# Tuning a nanobody against UPF0235 protein DCY54_05825

We began with a 113-residue nanobody that had no convincing position on its target, the UPF0235 protein DCY54_05825 from Chlamydiota. Nothing here was measured: every structure and every effect on binding was predicted.

The target: MTILVVKVTAQASHHSFVSWDQKMLRVRLKAAPEKGQANAALLIYLSRMLGIPRQAIEMTRGHTSRVKYLKIDGVSREALSERIEKSLSLESHQK

The starting nanobody: DVQLQASGGGSVQAGGSLRLSCVASQNLSIFNLVGWYRQVPGSQRERVALILNGKIRYAGSVEGRFTISRDNAKNSIYLQMNNLKPEDSAVYYCRAINREDYWGQGTQVTVSS

The two are predicted to dock like this:
Amino acid sequence: MTILVVKVTAQASHHSFVSWDQKMLRVRLKAAPEKGQANAALLIYLSRMLGIPRQAIEMTRGHTSRVKYLKIDGVSREALSERIEKSLSLESHQK
Amino acid sequence: DVQLQASGGGSVQAGGSLRLSCVASQNLSIFNLVGWYRQVPGSQRERVALILNGKIRYAGSVEGRFTISRDNAKNSIYLQMNNLKPEDSAVYYCRAINREDYWGQGTQVTVSS
């Protein structure tokens, strides 16, 4: 079980990973049509980018905050960090 | 298929220096992330230094003592390690990422007091 702390900037033109400092993942999210959909969109996006099943990601804190606390099952903190680094590298290839 | 060959490890006394090298089998310039990681047996691997999209970051425990660099003409990634401490003893792995995630085979660094 690993805790991932994510800071979200909404109202972006597209979803993207912005930075990772080994403690906090900063992401941008596209505007969601409704308020409650932003959290679901975040979890779907992280699931896809990090290769983690959706049911293995649980938001435990920060539902109405820009800073989200996510419980990740089945992935160590170091493995998660390595996947985040890979995703950041791939974002620059997308132009 | 990319292969990374790490070298330059060895034994030194505390306060000494080593320079690690990692040679890529392909043009290094295609990789957006290059880095060095280390692992002590029984512990999880940790990031030491990386260059990601031109930006360099270090683990706090090595900042000011270690310097990562890359030489695209030689397809090489370097880690200059100064003022080595016994806690720097580990197997050091280089890493490079383009679309795929590549790791070197490791090189042992042993720092004795």
């Amino acid at each position: 079980m690993t805790i991932l702390v994510v800071k979200v900037t909404a109202q972006a033109s597209h979803h993207s990973f912005v930075s990772w400092d080994q403690k906090m993942l900063r992401v941008r999210l596209k505007a969601a049509p409704e308020k409650g959909q932003a959290n679901a969109a975040l979890l779907i996006y992280l699931s896809r980018m990090l290769g983690i099943p959706r049911q293995a990601i649980e938001m435990t804190r920060g539902h109405t905050s820009r800073v989200k606390y996510l419980k990740i099952d089945g992935v160590s903190r170091e493995a998660l960090s390595e996947r985040i680094e890979k995703s950041l590298s791939l974002e620059s290839h997308q132009k | 298929d990319v292969q990374l060959q790490a070298s330059g490890g060895g034994s030194v006394q505390a306060g000494g220096s080593l320079r690690l090298s990692c040679v890529a089998s392909q043009n290094l310039s295609i990789f957006n992330l290059v880095g060095w990681y280390r692992q002590v047996p029984g512990s999880q691997r940790e990031r030491v230094a990386l260059i990601l999209n031109g930006k360099i970051r270090y683990a706090g425990s090595v900042e000011g003592r270690f310097t990562i660099s890359r030489d695209n003409a030689k397809n090489s990634i370097y880690l200059q390690m100064n003022n080595l401490k016994p806690e720097d003893s580990a197997v050091y792995y280089c890493r490079a990422i383009n679309r795929e995630d590549y790791w070197g085979q490791g090189t042992q660094v042993t720092v004795s007091s």

Numbering runs sequentially along each chain, not by an antibody scheme. Every swap was made in the binder, on the best design so far, which we'll call the incumbent.

## L50I

First came L50I, in CDR2. With the binder unplaced, the leucine had no known partner. The swap was predicted to weaken binding. Isoleucine moves the branch closer to the backbone, but this design was also unplaced, so contacts offered no explanation. L50 stayed.

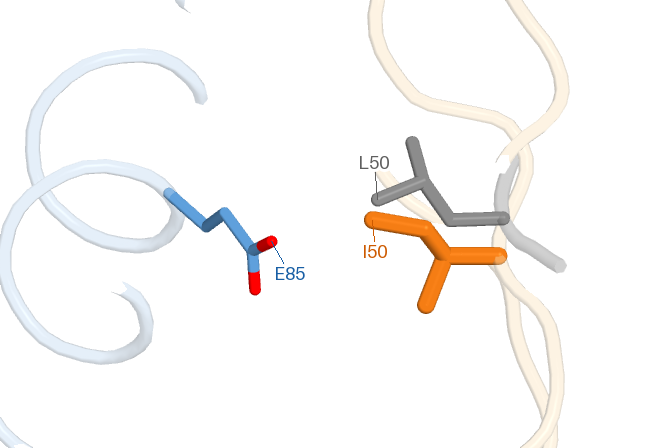
L50I near target E85, with the old side chain gray, the new one orange and the target's residues blue. Each close-up shows one of several predicted models, with close polar atoms joined by dashes; the discussion ignores those that don't recur across predictions.

## I30R

Next, I30R put a long, positive side chain in CDR1, where isoleucine had no dependable contacts. The prediction flagged a possible affinity loss. The binder still found no settled position, leaving the cause unclear, and I30 remained.

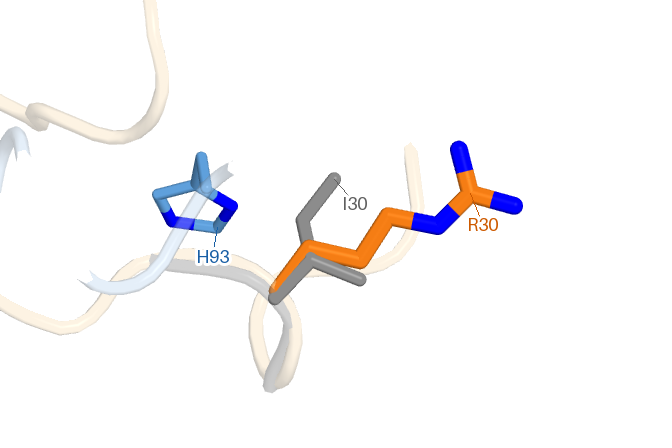
I30R near target H93, with the old binder laid onto the new pose.

## N32L + L52S

This design made CDR1 greasier with N32L and CDR2 more polar with L52S. Neither original residue had an established partner. Predicted affinity fell below the incumbent's. The placement stayed uncertain and the two effects could not be separated, so both swaps were dropped.

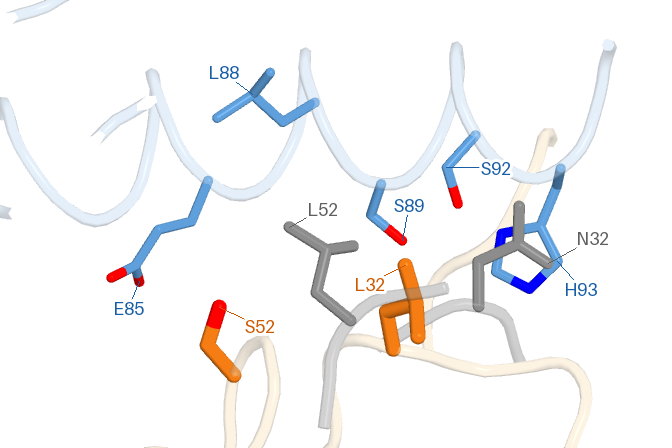
N32L + L52S among target E85, L88, S89, S92 and H93.

## L33Y

L33Y put an aromatic ring in CDR1, in place of a leucine whose contacts were unknown. In the model, it weakened binding. There was again no trustworthy interface to tell us why, and the starting design held.

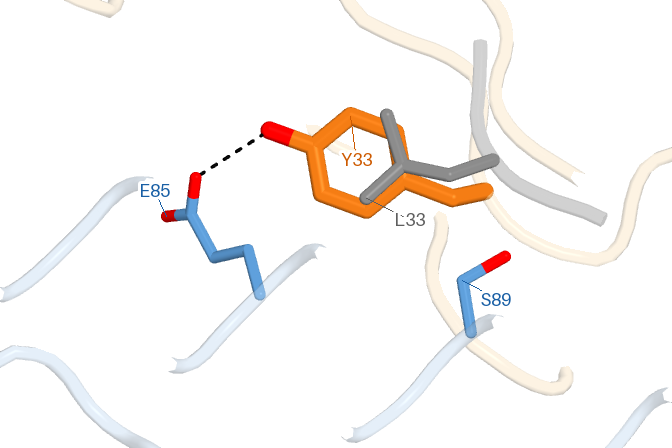
L33Y beside target E85 and S89.

## R57Q

R57Q replaced a CDR2 arginine, also without a known partner, with a shorter, neutral amide. The prediction pointed to a large affinity gain. The binder now had a credible position, largely along the target's helical stretch from E82 to S89. Q57 itself only grazed target W20 and Q22, too little to explain the gain; perhaps arginine's length or charge had obstructed this arrangement. This design became the incumbent.

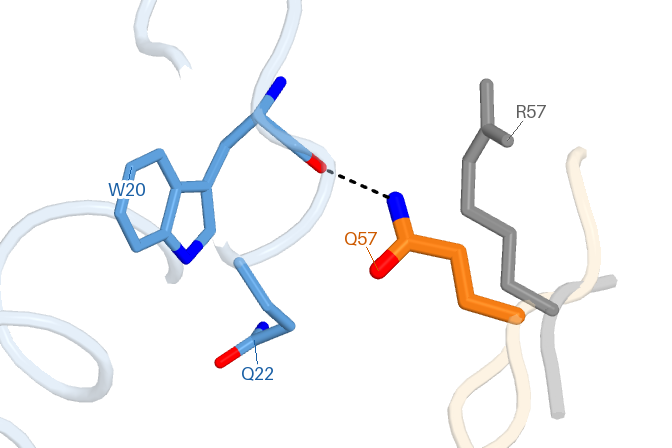
R57Q next to target W20 and Q22.

## I97L

In CDR3, I97 rested against target K86, and I97L exchanged it for its isomer. Computed affinity dropped far below the incumbent's, and the binder lost its defined position. The two side chains are equally large and similarly greasy, so shape probably mattered here. I97 was kept.

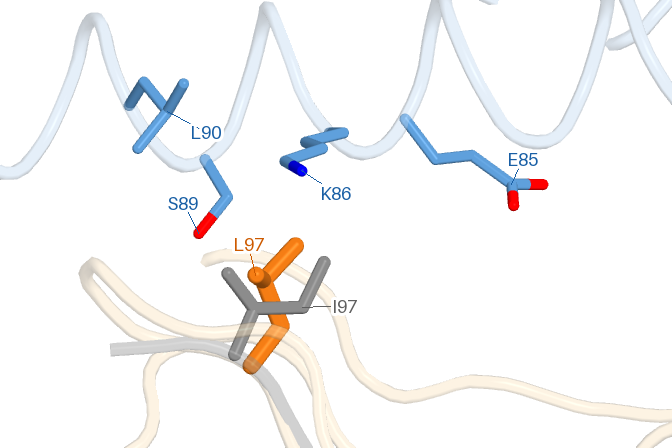
I97L with target E85, K86, S89 and L90.

## N53A

N53, in CDR2, hydrogen-bonded to the backbone of target L88. N53A cut it back to a methyl group, and was predicted to weaken binding. Alanine merely brushed target S92. Its side chain cannot donate a hydrogen bond, which likely accounted for the loss, and the incumbent stood.

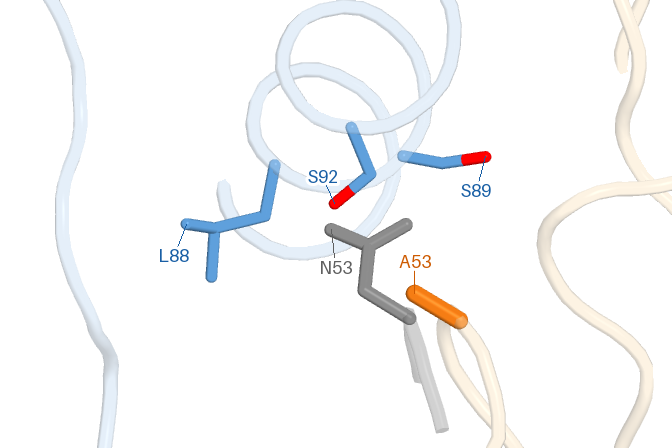
N53A near target L88, S89 and S92.

## N32Q + N53T

Here N32Q lengthened one amide while N53T replaced another with a short, branched alcohol. N32 had lain against target S89 and H93, hydrogen-bonding to the S89 backbone and to S92 and H93; N53 had bonded to the target's L88 backbone.

The model signalled a large affinity loss. Q32 still touched S89 and H93 but without the hydrogen bonds, and T53 only skimmed S92. Binder Q57 gained a hydrogen bond to target Q22, apparently too little to compensate. Either swap could have done the damage, and neither was kept.

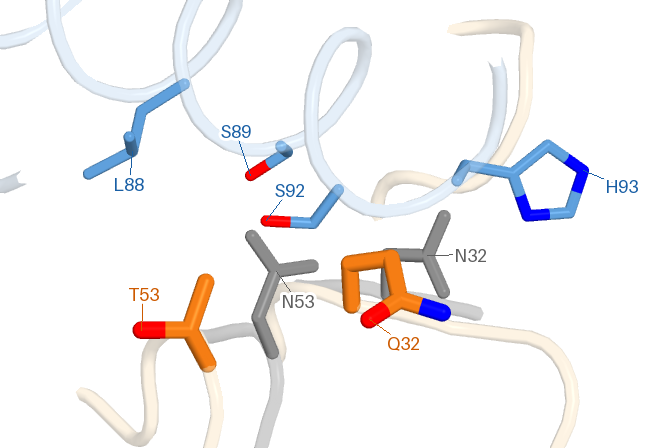
N32Q + N53T facing target L88, S89, S92 and H93.

## R99S

R99, in CDR3, made only glancing contact with target L90. R99S removed its charge and most of its length. Predicted affinity decreased relative to the incumbent. Serine lightly touched target L90 and H93, and binder Q57 picked up a hydrogen bond to target Q22, so the contacts did not explain the decline. R99 stayed.

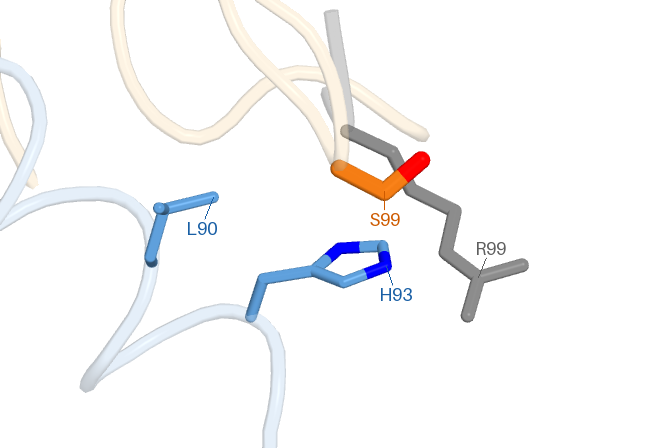
R99S close to target L90 and H93.

## L52T + D101E

This design combined L52T in CDR2 with D101E in CDR3. L52 had leaned on target L88 and S89, and D101 on target K86. Together, the swaps were predicted to weaken binding greatly, and the binder could no longer be placed reliably. One shortened a hydrophobic side chain and the other lengthened an acid, but this design alone could not say which mattered. The pair was set aside.

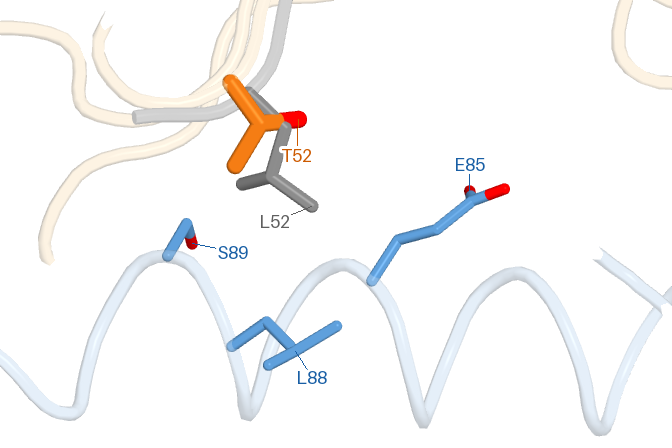
L52T near target E85, L88 and S89, with the variant laid onto the earlier design's pose.

## L50K

L50 sat against target E85, and L50K offered that glutamate a positive neighbour. The calculation flagged a steep affinity loss. No dependable arrangement emerged, and so no evidence of a salt bridge. The site may need leucine's nonpolar shape, since burying a charge is costly unless it is precisely paired. L50 remained.

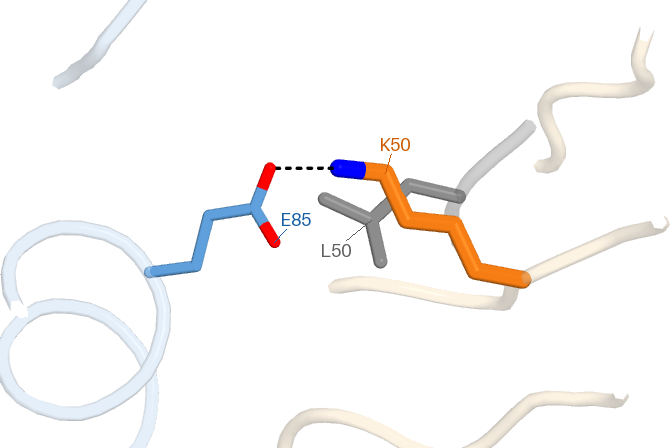
L50K beside target E85.

## L33Y, with Q57 in place

L33Y now came up on the Q57 background, where L33 was in contact with target E85. Modelled affinity fell far below the incumbent's, and the binder's placement became uncertain. Tyrosine had fared worse on both backgrounds, suggesting that its ring was too bulky for this spot. L33 was retained.

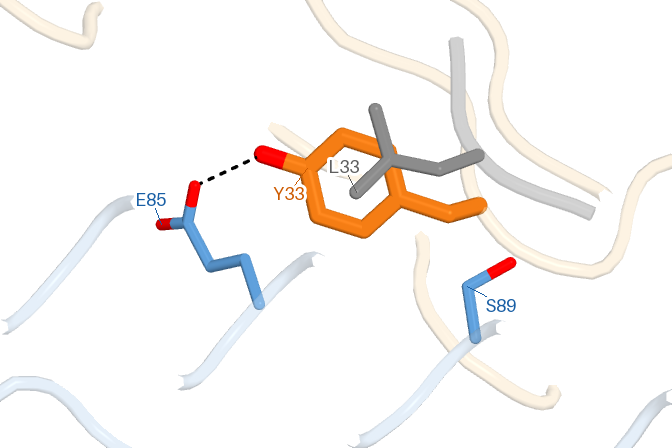
L33Y against target E85 and S89.

## N53T

Then N53T was made alone, replacing the asparagine that bonded to the target's L88 backbone. It was predicted to weaken binding sharply, and the binder lost its settled position. So this swap could produce a large drop without N32Q. Threonine's hydroxyl may not reach that backbone, and its branch may sit awkwardly, which would fit its faring worse than alanine. The incumbent held.

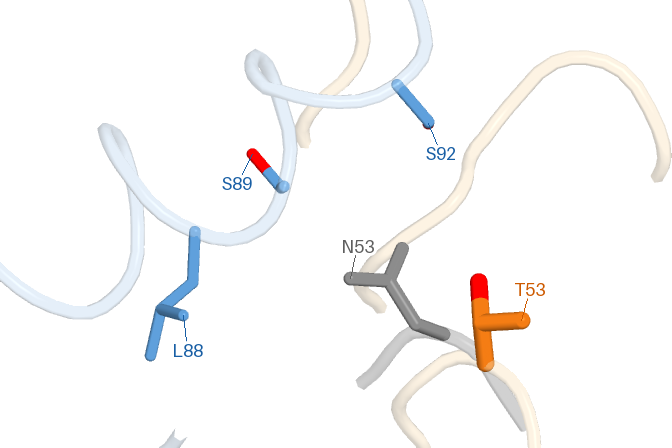
N53T near target L88, S89 and S92, with the variant laid onto the earlier design's pose.

## D101E

D101E also had a turn alone. The aspartate had touched target K86 without forming a salt bridge. The prediction indicated an affinity gain. E101 kept the contact and added the salt bridge, presumably because the extra methylene brought its carboxylate within reach. Framework Q44 also came to rest on target S76. In hindsight, L52T looked the likelier culprit in the earlier pair. This design became the incumbent.

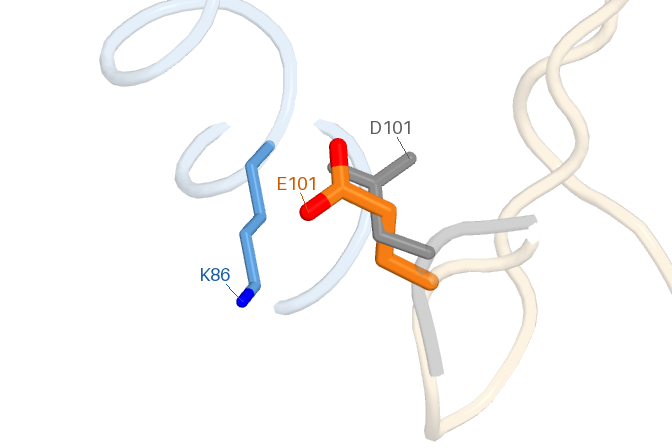
D101E alongside target K86.

## I97Y

In this incumbent, I97 nestled against target K86 and S89. I97Y replaced it with a large ring carrying a hydroxyl. Predicted affinity fell a long way, and no reliable complex emerged. Taken with the leucine result, that suggested a snug site suited to isoleucine's compact, branched shape. I97 stayed.

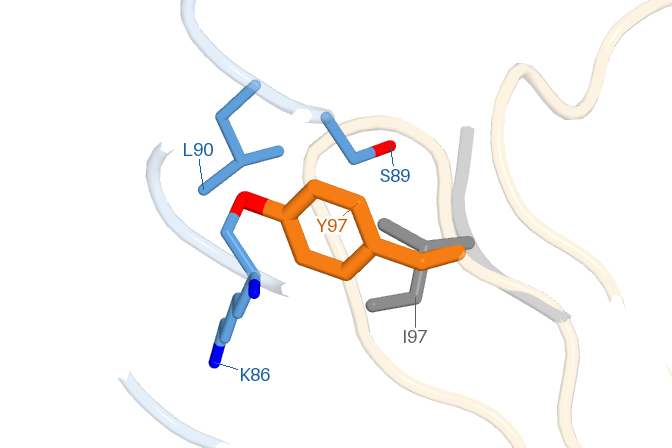
I97Y near target K86, S89 and L90, with the variant laid onto the earlier design's pose.

## N53K + N98G

N53K lengthened a CDR2 side chain and made it positive, while N98G removed one from CDR3. By now N53 was hydrogen-bonding to target S92, and N98 only brushed target S89, L90 and H93.

The pair was predicted to strengthen binding. K53 hydrogen-bonded to the target's L88 backbone and to Q94, and G98 made a backbone-to-backbone hydrogen bond with target E91. Binder I97 gained contact with target L90, while binder L52 let go of target L88 and S89. Lysine's reach and glycine's flexibility may both have helped, though neither was tested alone. Both went into the new incumbent.

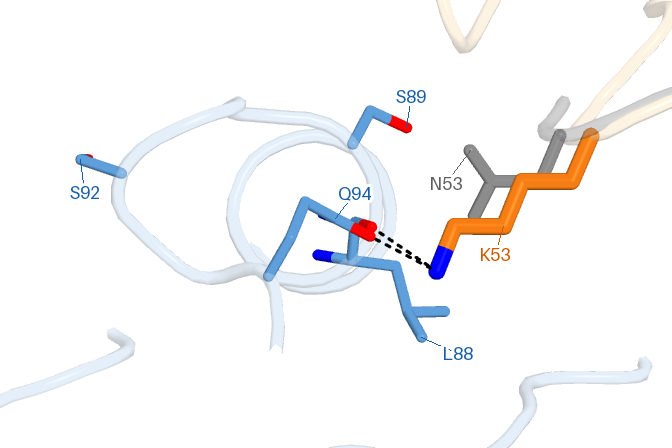
N53K among target L88, S89, S92 and Q94.

## G98M

G98M put a long side chain on the residue whose backbone bonded to target E91. The model flagged a large affinity loss. Methionine lay against target H93, but the backbone bond was gone. Binder K53 also lost its bond to target Q94, and binder R95 its packing against target E82. The added bulk probably shifted the loop and disturbed the wider interface. G98 was kept.

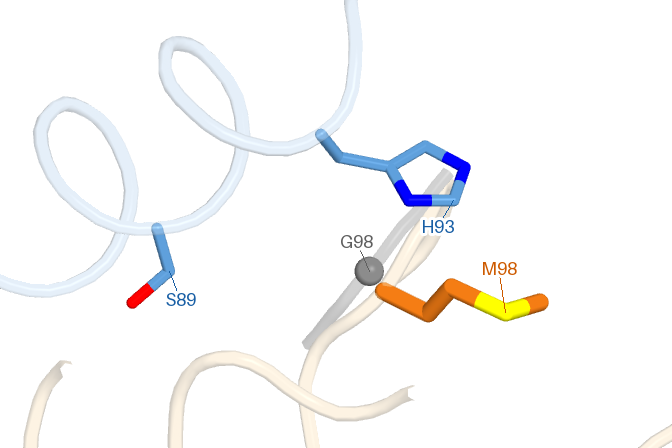
G98M next to target S89 and H93.

## R95H

R95, at the base of CDR3, lay along target E82, hydrogen-bonded to its backbone and formed a salt bridge with target E85. R95H substituted a shorter, mostly neutral ring. Computed affinity ended far below the incumbent's, with no credible placement. Histidine probably lacked the reach and charge to engage both glutamates, so R95 remained.

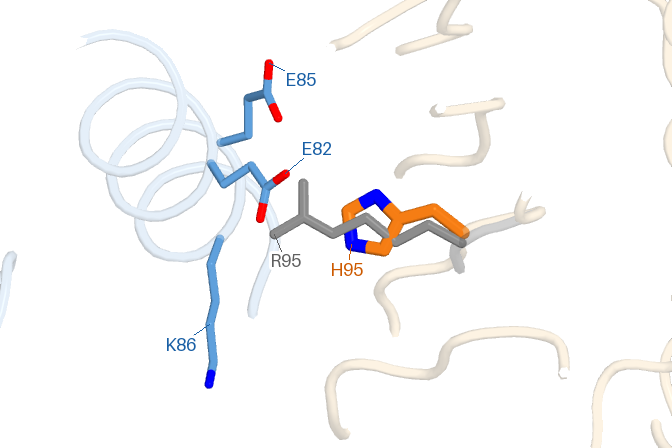
R95H near target E82, E85 and K86, with the variant laid onto the earlier design's pose.

## The final design

The best design overall carried N53K + Q57 from the CDR2 swaps and G98 and E101 from CDR3, or in full, N53K + R57Q + N98G + D101E. It was predicted to bind far better than the start, through a confidently modelled interface.

Its sequence: DVQLQASGGGSVQAGGSLRLSCVASQNLSIFNLVGWYRQVPGSQRERVALILKGKIQYAGSVEGRFTISRDNAKNSIYLQMNNLKPEDSAVYYCRAIGREEYWGQGTQVTVSS

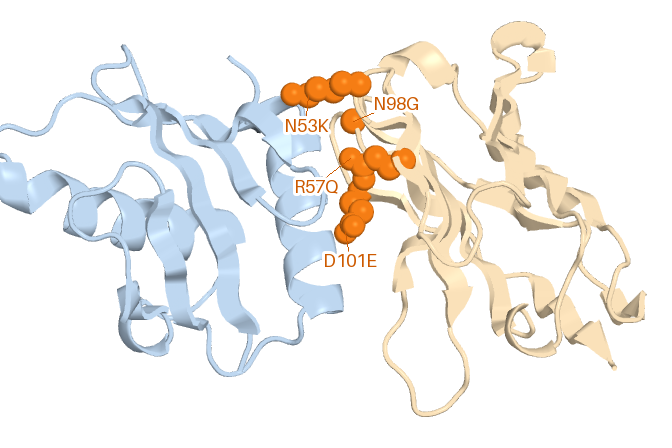
The whole final complex, with the target pale blue, the binder pale orange and the side chains that differ from the start as orange spheres.

## What this target wants

The predictions favored a binder that matched the charges along the target's E82, E85 and K86: arginine at binder position 95 for the glutamates, and glutamate at 101 for the lysine. The framework helped, although these positions were never varied. Binder R45 formed a salt bridge with target E82, Y37 and W103 rested against it, Y37 hydrogen-bonded to target E85, and Q44 to target S76.

Around those charges, the models preferred closely fitting aliphatic side chains: leucines at binder 33 and 50 against target E85, and isoleucine at 97 against target K86, S89 and L90.

At the edges, they favored hydrogen bonds to the target's backbone. Binder N32 reached S89, K53 reached L88, and G98, free of a side chain, reached E91. Neutral Q57, whose arrival first settled the binder, ended up bonding to the target's W20 backbone and to Q22.

The predictions argued against tyrosine at binder 33 or 97, lysine at 50, arginine at 57, alanine or threonine at 53, histidine at 95 and methionine at 98. They also warned against treating leucine and isoleucine as interchangeable on this surface.